The target is a NUDIX hydrolase from Streptomycetaceae, and the sequence used may be only one domain of it.

Target sequence: MTENETGNEPLPSVGDEVVDGLTRAVVTDVRGGVVWLRHRTGGGTEWPAEDPKRLRIRRTRTEMIAAGDL

Starting nanobody, numbered, like the target, sequentially along the chain: QVQLVESGGGLVQAGGSLRLSCGASGTNFSKYNFGWYRQASGKQRELVASIYPDGDTDYADSVKGRFTISRDNAKNTVYLQMNSLKPEDTAVYYCKALDPEHYYGQSYWGQGTQVTVSS

Folding the sequences together gives this model.
Amino acid sequence: MTENETGNEPLPSVGDEVVDGLTRAVVTDVRGGVVWLRHRTGGGTEWPAEDPKRLRIRRTRTEMIAAGDL
Amino acid sequence: QVQLVESGGGLVQAGGSLRLSCGASGTNFSKYNFGWYRQASGKQRELVASIYPDGDTDYADSVKGRFTISRDNAKNTVYLQMNSLKPEDTAVYYCKALDPEHYYGQSYWGQGTQVTVSS
């Protein structure tokens, strides 16, 4: 963990399922330190994470694909 | 508008069990995401368990296998069953409700209930 000191969590990647408190989301873009999110079941609104360090990766993109949720 | 009232806290010996209840008033209980948070003295409030309308649940690593969150939509109540309690579980426990469209800021907290685990 030499590149990220914020709680040893790796930064999420596009396609990961994350949680921010009680919000479940899928990462749609990671750019310039900003992580963009959408609801898993919605195809609509995207929003930027308030604090990317609070995000917890629940399932990676690979896990999401294997489950048929991407 | 949702109001949340926690109950069931108290003093319990290590290894014991408690069940917390969070009674919710208001409309559309079945649509809300719910969670239990806890705050130990001098520490940040942390999410312990969450439950979603589709029945999905999630837990902090520190409580997996010991705590179970559940909901009863007929009684508008969320529960936290806490087993195998440890002194480090001592905290004020808070219930939180979140409208799934939370990016408009619709969330609600209860007043909290104290849980104290003695050795």

All structures and effects below come from computation, with outcomes judged from modelled interfaces and never measured in an experiment.

The first mutant carries P53N, in the CDR2 loop of the binder. In the starting design, which is the first incumbent, P53 has no lasting contact with the target, although its neighbors Y52 and D54 both engage the target's R24. Swapped into the incumbent, the P53N change is predicted to boost binding to the target. N53 now makes light contact with R24. A likely reason is that asparagine offers a polar side chain beside a charged residue where proline offers none. P53N is carried forward.

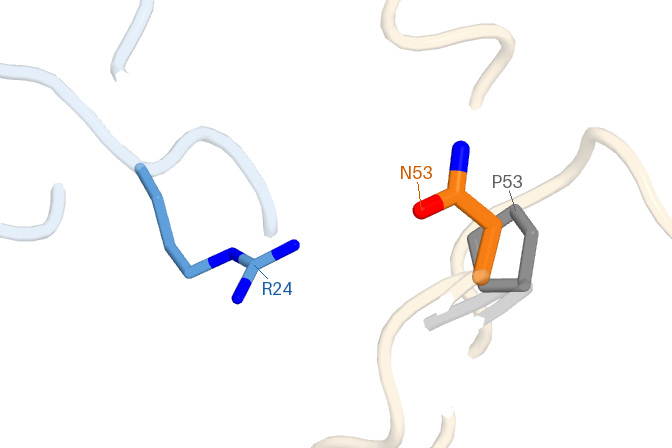
Close-up of P53N, with the old side chain in gray, the new one in orange and the target's R24 in blue. Only one of the repeated predictions is pictured each time, with dashes for its possible hydrogen bonds; the text counts only contacts that most of the models share.

The next mutant combines two CDR2 mutations, N53P and D54Y. In the incumbent, N53 lightly touches R24, while D54 forms salt bridges with the target's R24 and R40. Following N53P and D54Y, predicted binding to the target is greatly reduced. Neither new side chain holds a lasting contact, and T57 loses its backbone hydrogen bond to R58, though D58 gains a salt bridge with R24. N53P merely restores the starting proline, so much of the damage probably comes from D54Y: tyrosine has no negative charge to offer two arginines. D54Y is never tried alone, however. The incumbent stays.

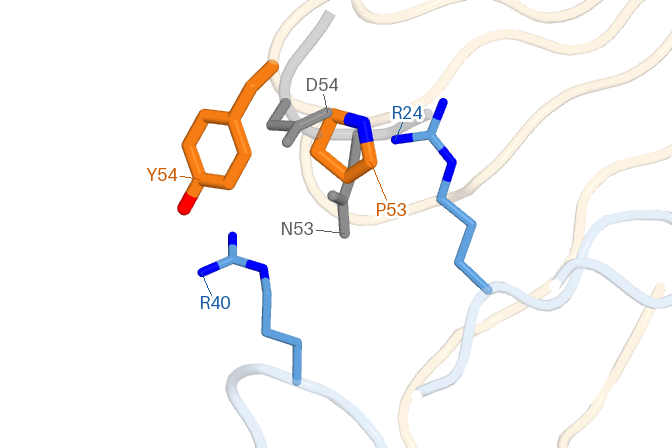
Close-up of N53P and D54Y, with the target's R24 and R40.

Y104P changes a residue near the end of CDR3. Y104 has no lasting contact with the target in the incumbent. Grafting Y104P onto the incumbent is predicted to leave its grip on the target about the same. P104 makes no lasting contact either, which fits a position that contributes little in this background. The mutation is not kept.

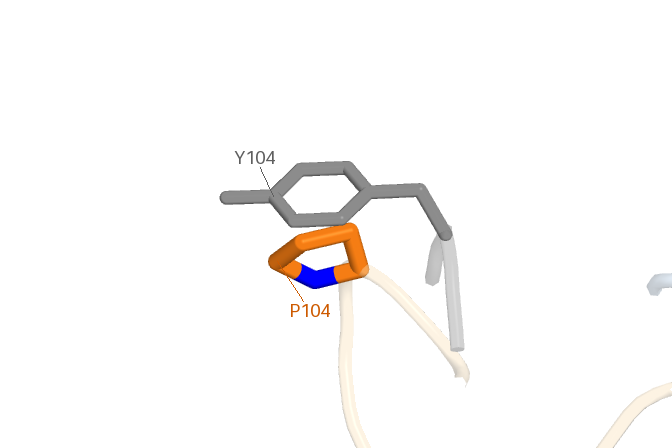
Close-up of Y104P, where no target residue lies close enough to be drawn.

H102Y is also in CDR3. H102 touches the target's H39 only lightly. With H102Y applied, binding to the target is presumably maintained, with little change either way. Y102 loses the light touch on H39, while the neighboring Y104 now hydrogen-bonds to D20 and rests against W47 and E50. The small loss and the new contacts nearby may offset each other. The incumbent is unchanged.

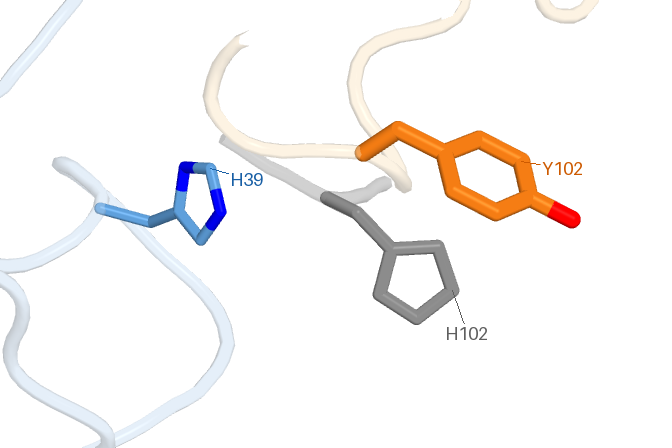
Close-up of H102Y, with the target's H39.

F34M sits in CDR1, next to N33. F34 makes only slight contact with the target's L22. Swapped into the incumbent, the F34M change is predicted not to alter binding to the target appreciably. M34 keeps the same slight contact, as might be expected when one large hydrophobic side chain replaces another. The mutation is not carried forward.

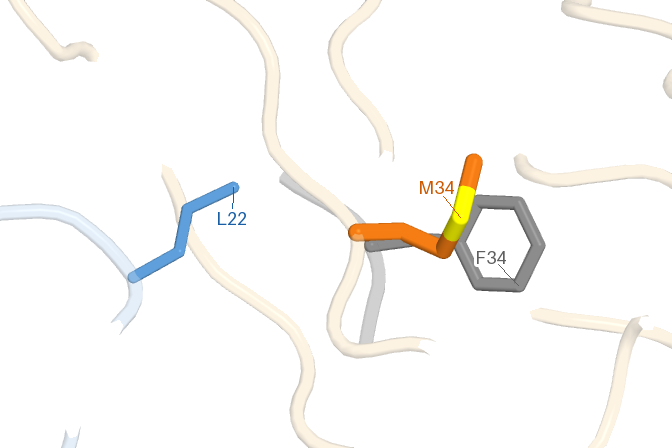
Close-up of F34M, with the target's L22.

L98T returns to CDR3. L98 lies against L22 and T23 of the target, a largely hydrophobic contact. Following L98T, predicted binding to the target is essentially unaltered. T98 still rests on L22 but leaves T23, and T57 drops its backbone hydrogen bond to R58. These losses would suggest a weaker mutant, and the contacts do not explain why none is predicted. L98 stays.

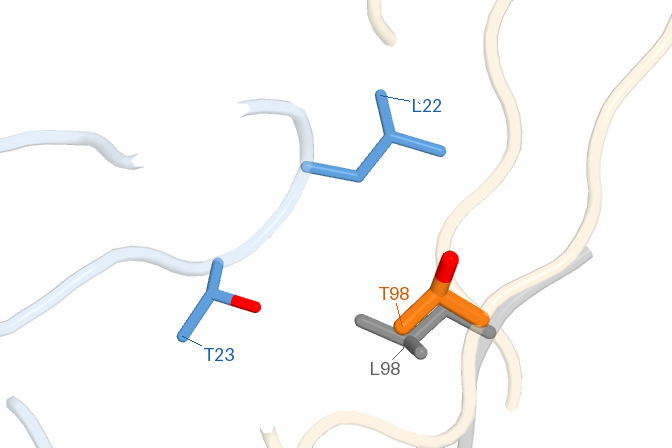
Close-up of L98T, with the target's L22 and T23.

N33V is in CDR1. The side chain of N33 hydrogen-bonds to the backbone of L22 in the target. Grafting N33V onto the incumbent is predicted to loosen its grip on the target severely. V33 still lies against the L22 side chain, and Y104 gains a contact with E50, but the hydrogen bond is gone. Valine's side chain cannot form one, which probably accounts for much of the loss. N33 stays.

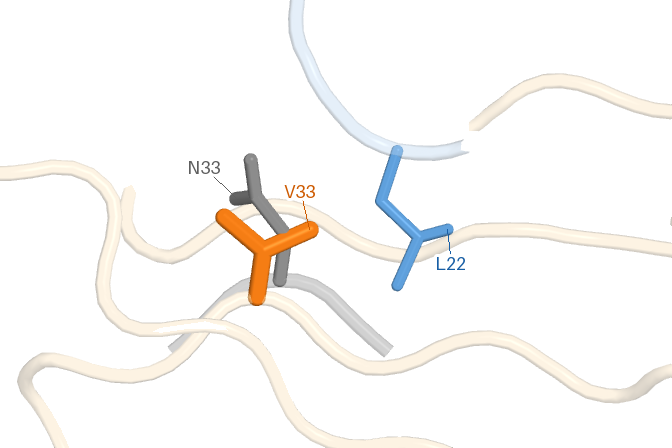
Close-up of N33V, with the target's L22.

Y103A trims a CDR3 side chain. In the incumbent, Y103 lies against the target's W47. With Y103A applied, binding to the target is presumably maintained at about the same level. A103 still touches W47, and its backbone hydrogen-bonds to T23. Y104 also picks up contacts with D20 and W47. It seems that these can make up for the lost aromatic ring. Y103 remains in the incumbent.

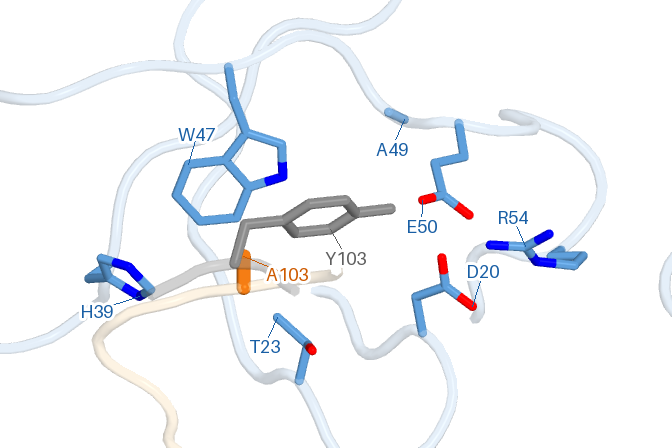
Close-up of Y103A, with the target's D20, T23, H39, W47, A49, E50 and R54.

N33Y revisits CDR1 with a large aromatic residue that, unlike valine, still has a polar group. N33 again starts with its side-chain hydrogen bond to the L22 backbone. Swapped into the incumbent, the N33Y change is predicted to impair binding to the target severely. Y33 lies against L22 without recovering the hydrogen bond. L47 loses its contact with L22, and R58 loses both the backbone hydrogen bond from T57 and the salt bridge from D58. Tyrosine is much larger than asparagine, so crowding is a plausible cause. N33 stays.

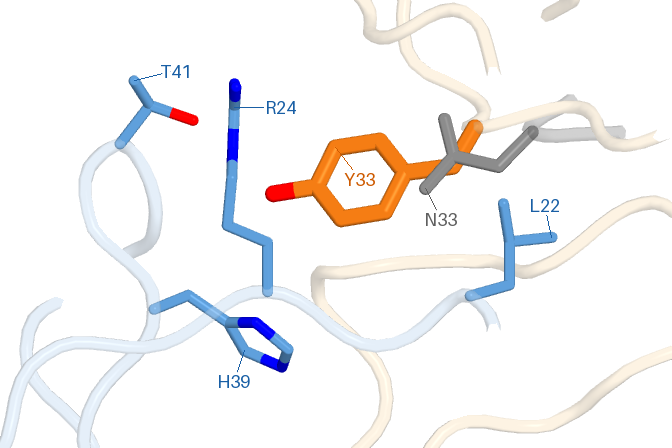
Close-up of N33Y, with the target's L22, R24, H39 and T41.

D56N is in CDR2. D56 forms salt bridges with the target's R24 and R58. Following D56N, predicted binding to the target is about unaltered. N56 only brushes the two arginines, and T57 loses its backbone hydrogen bond to R58. Asparagine is neutral, so the salt bridges cannot survive; the nearby acids D54 and D58 may supply enough negative charge to cover for them. D56 is retained.

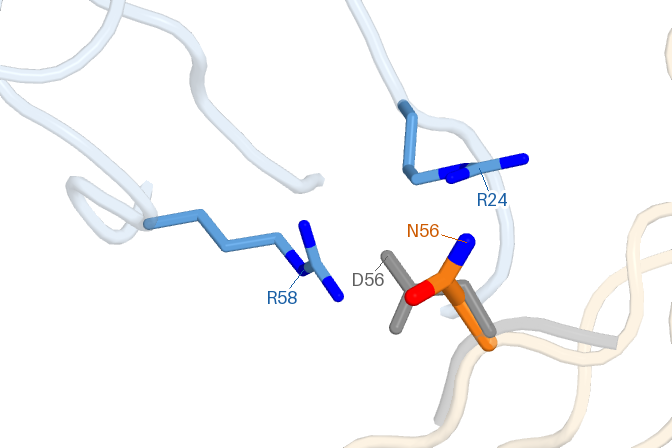
Close-up of D56N, with the target's R24 and R58.

Y103A and Y104P now appear together in CDR3. Y103 touches W47, and Y104 has no lasting contact. Grafting the pair onto the incumbent is predicted to leave its grip on the target about the same. A103 keeps contact with W47, and P104 remains without a lasting partner. This agrees with the two single mutants, each also close to neutral in this background. Neither mutation is kept.

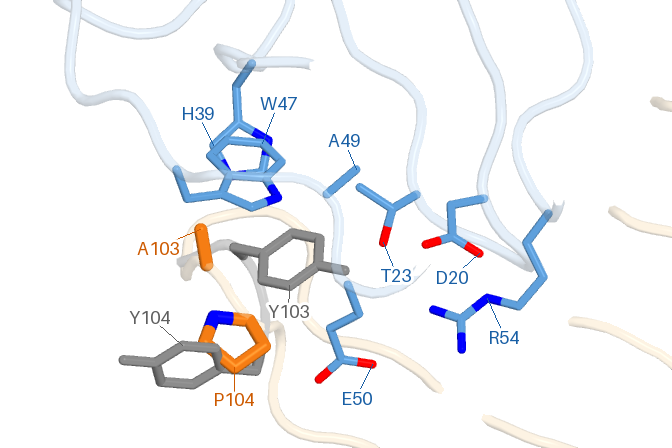
Close-up of Y103A and Y104P, with the target's D20, T23, H39, W47, A49, E50 and R54.

P100I and Y104P are both in CDR3. P100 only lightly touches the target's H39, and Y104 again has no lasting contact. With P100I and Y104P applied, binding to the target is presumably enhanced. I100 lies firmly against H39, and N53 gains a hydrogen bond to T41, while D54 gives up its salt bridge with R40. Since Y104P alone is roughly neutral, the larger hydrophobic side chain at position 100 is the likelier source of the gain, although the two may work together. Both mutations are carried forward.

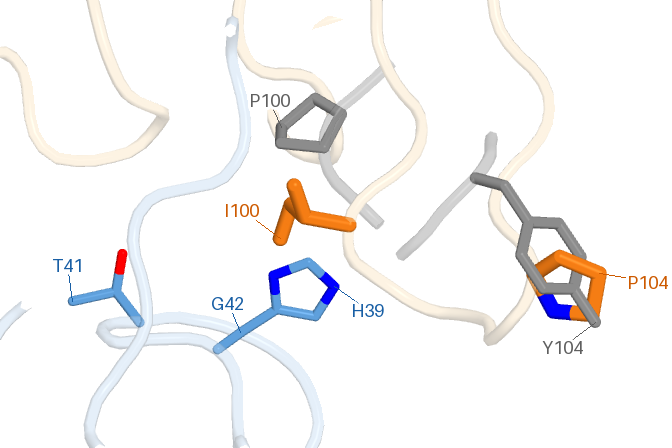
Close-up of P100I and Y104P, with the target's H39, T41 and G42.

T57A in CDR2 is paired with L98F in CDR3. The T57 backbone hydrogen-bonds to R58, and L98 rests on L22 and T23. Swapped into the new incumbent, the T57A and L98F changes are predicted to impair binding to the target. A57 keeps the backbone hydrogen bond, and F98 keeps both neighbors. Elsewhere, L47 leaves L22 and D58 loses its salt bridge with R56, though D54 regains R40 and the I100 backbone bonds to H39. Phenylalanine's extra bulk may disturb the packing, but the two mutations are not separated. Neither is kept.

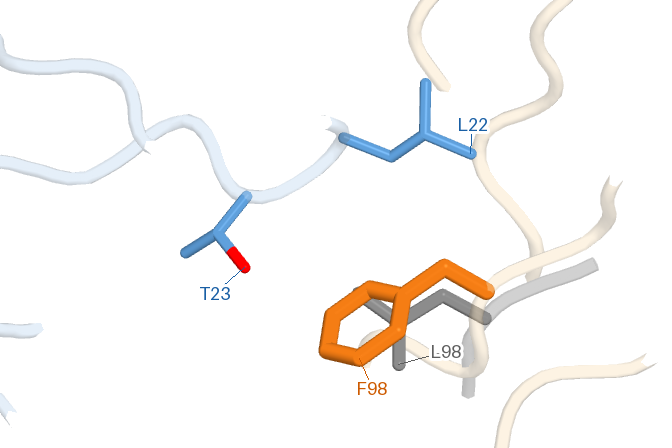
Close-up of L98F, with the target's L22 and T23.

I100T tests the newly introduced isoleucine, whose side chain lies against H39. Following I100T, predicted binding to the target is reduced. T100 contacts H39 through a backbone hydrogen bond instead, N53 loses its bond to T41, and D54 regains its salt bridge with R40. Threonine is smaller and more polar than isoleucine, so lost hydrophobic contact is a reasonable explanation. I100 stays.

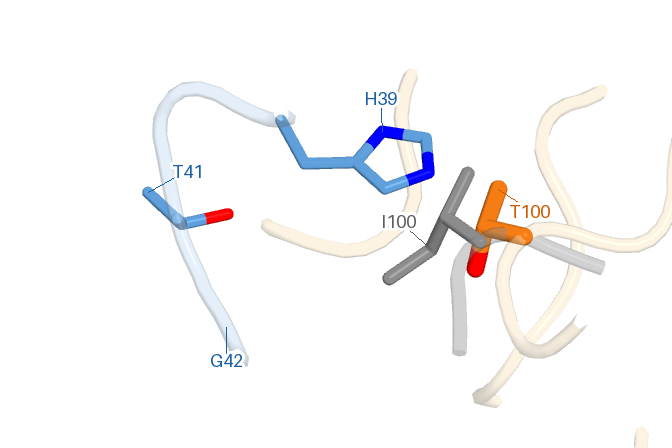
Close-up of I100T, with the target's H39, T41 and G42.

L98I exchanges one hydrophobic side chain for another of the same size but different shape. L98 touches L22 and T23. Grafting L98I onto the incumbent is predicted to loosen its grip on the target. I98 holds L22 but not T23, and I100 loses its contact with H39, even as the H102 backbone gains a hydrogen bond there. The branching of isoleucine may fit less well here. L98 stays.

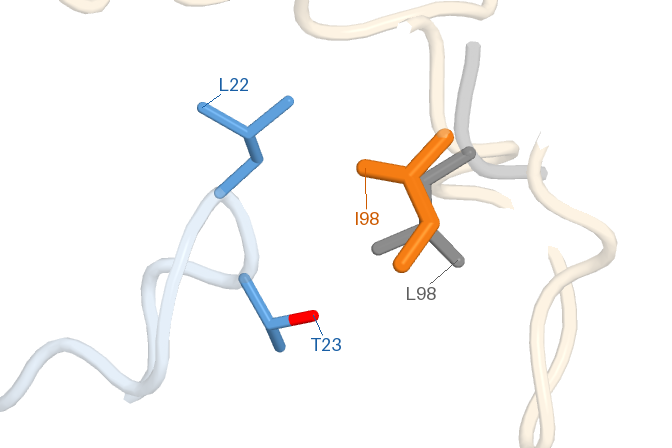
Close-up of L98I, with the target's L22 and T23.

D58E in CDR2 is joined by I100F in CDR3. D58 forms salt bridges with R56 and R58, and I100 lies against H39. With D58E and I100F applied, binding to the target is presumably reduced. E58 keeps both salt bridges, whereas F100 meets H39 through its backbone. N53 loses T41, and L98 loses T23, though D54 regains R40. With charge preserved at position 58, the bulkier F100 is the more likely culprit, but neither mutation is tested alone. The incumbent stays.

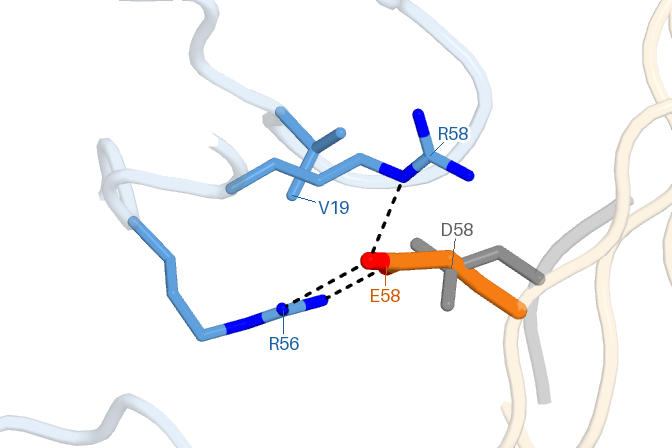
Close-up of D58E, with the target's R56, R58 and V19.

Y103A returns, this time beside I100 and P104. Y103 touches W47 in the incumbent. Swapped into this background, the Y103A change is predicted to boost binding to the target. A103 contacts T45 as well as W47, while P104 reaches W47 and hydrogen-bonds to H39 through its backbone, as does H102. L47 loses L22 and D58 loses R56. The smaller alanine may let this part of CDR3 sit closer to the target. Y103A is carried forward.

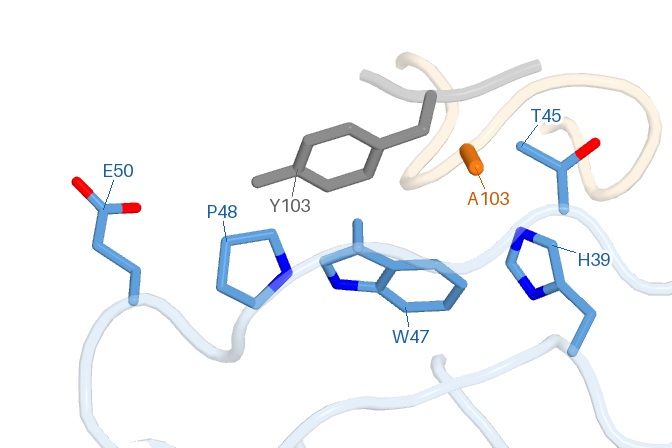
Close-up of Y103A, with the target's H39, T45, W47, P48 and E50.

The best design therefore carries P53N, P100I, Y103A and Y104P, and its predicted binding is far better than that of the starting nanobody.

Final sequence: QVQLVESGGGLVQAGGSLRLSCGASGTNFSKYNFGWYRQASGKQRELVASIYNDGDTDYADSVKGRFTISRDNAKNTVYLQMNSLKPEDTAVYYCKALDIEHAPGQSYWGQGTQVTVSS

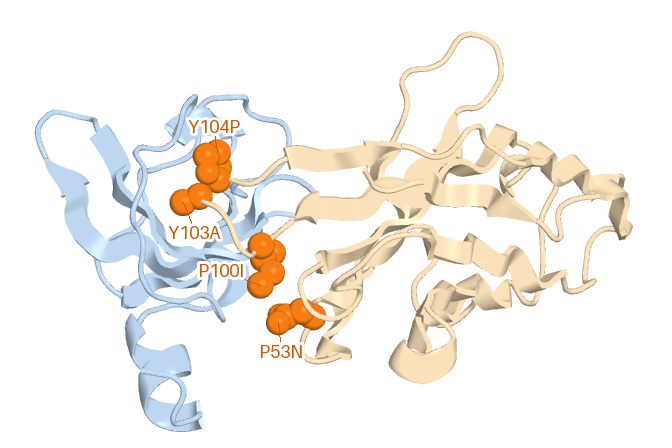
The whole final complex, with the target in pale blue, the binder in pale orange and the side chains that differ from the start as orange spheres.

Taken together, the predictions favor a binder that meets this target with three kinds of chemistry. Around R24 and R58, it wants acids from CDR2. D54 looks the most important, since its replacement by tyrosine accompanies a severe loss, though alongside N53P. D56 tolerates asparagine, and D58 is tried only as glutamate in a double mutant, so its own weight is unknown. Position 53 favors asparagine over proline.

At L22, the binder wants asparagine at position 33, where both valine and tyrosine are severely damaging, and a hydrophobic surface close by. Leucine is the safest choice at position 98: isoleucine is worse, phenylalanine is worse in company with T57A, and threonine is neutral, though only in the earlier background.

Along H39, T45 and W47, CDR3 favors isoleucine at position 100 over threonine, and probably over phenylalanine. Alanine at 103 helps only once I100 and P104 are present, having been neutral before, so these positions are best designed together. F34M and H102Y change little. The main things to avoid are losing the polar side chain or adding bulk at 33, removing the negative charge at 54, and judging a CDR3 mutation in one background as if it held in all.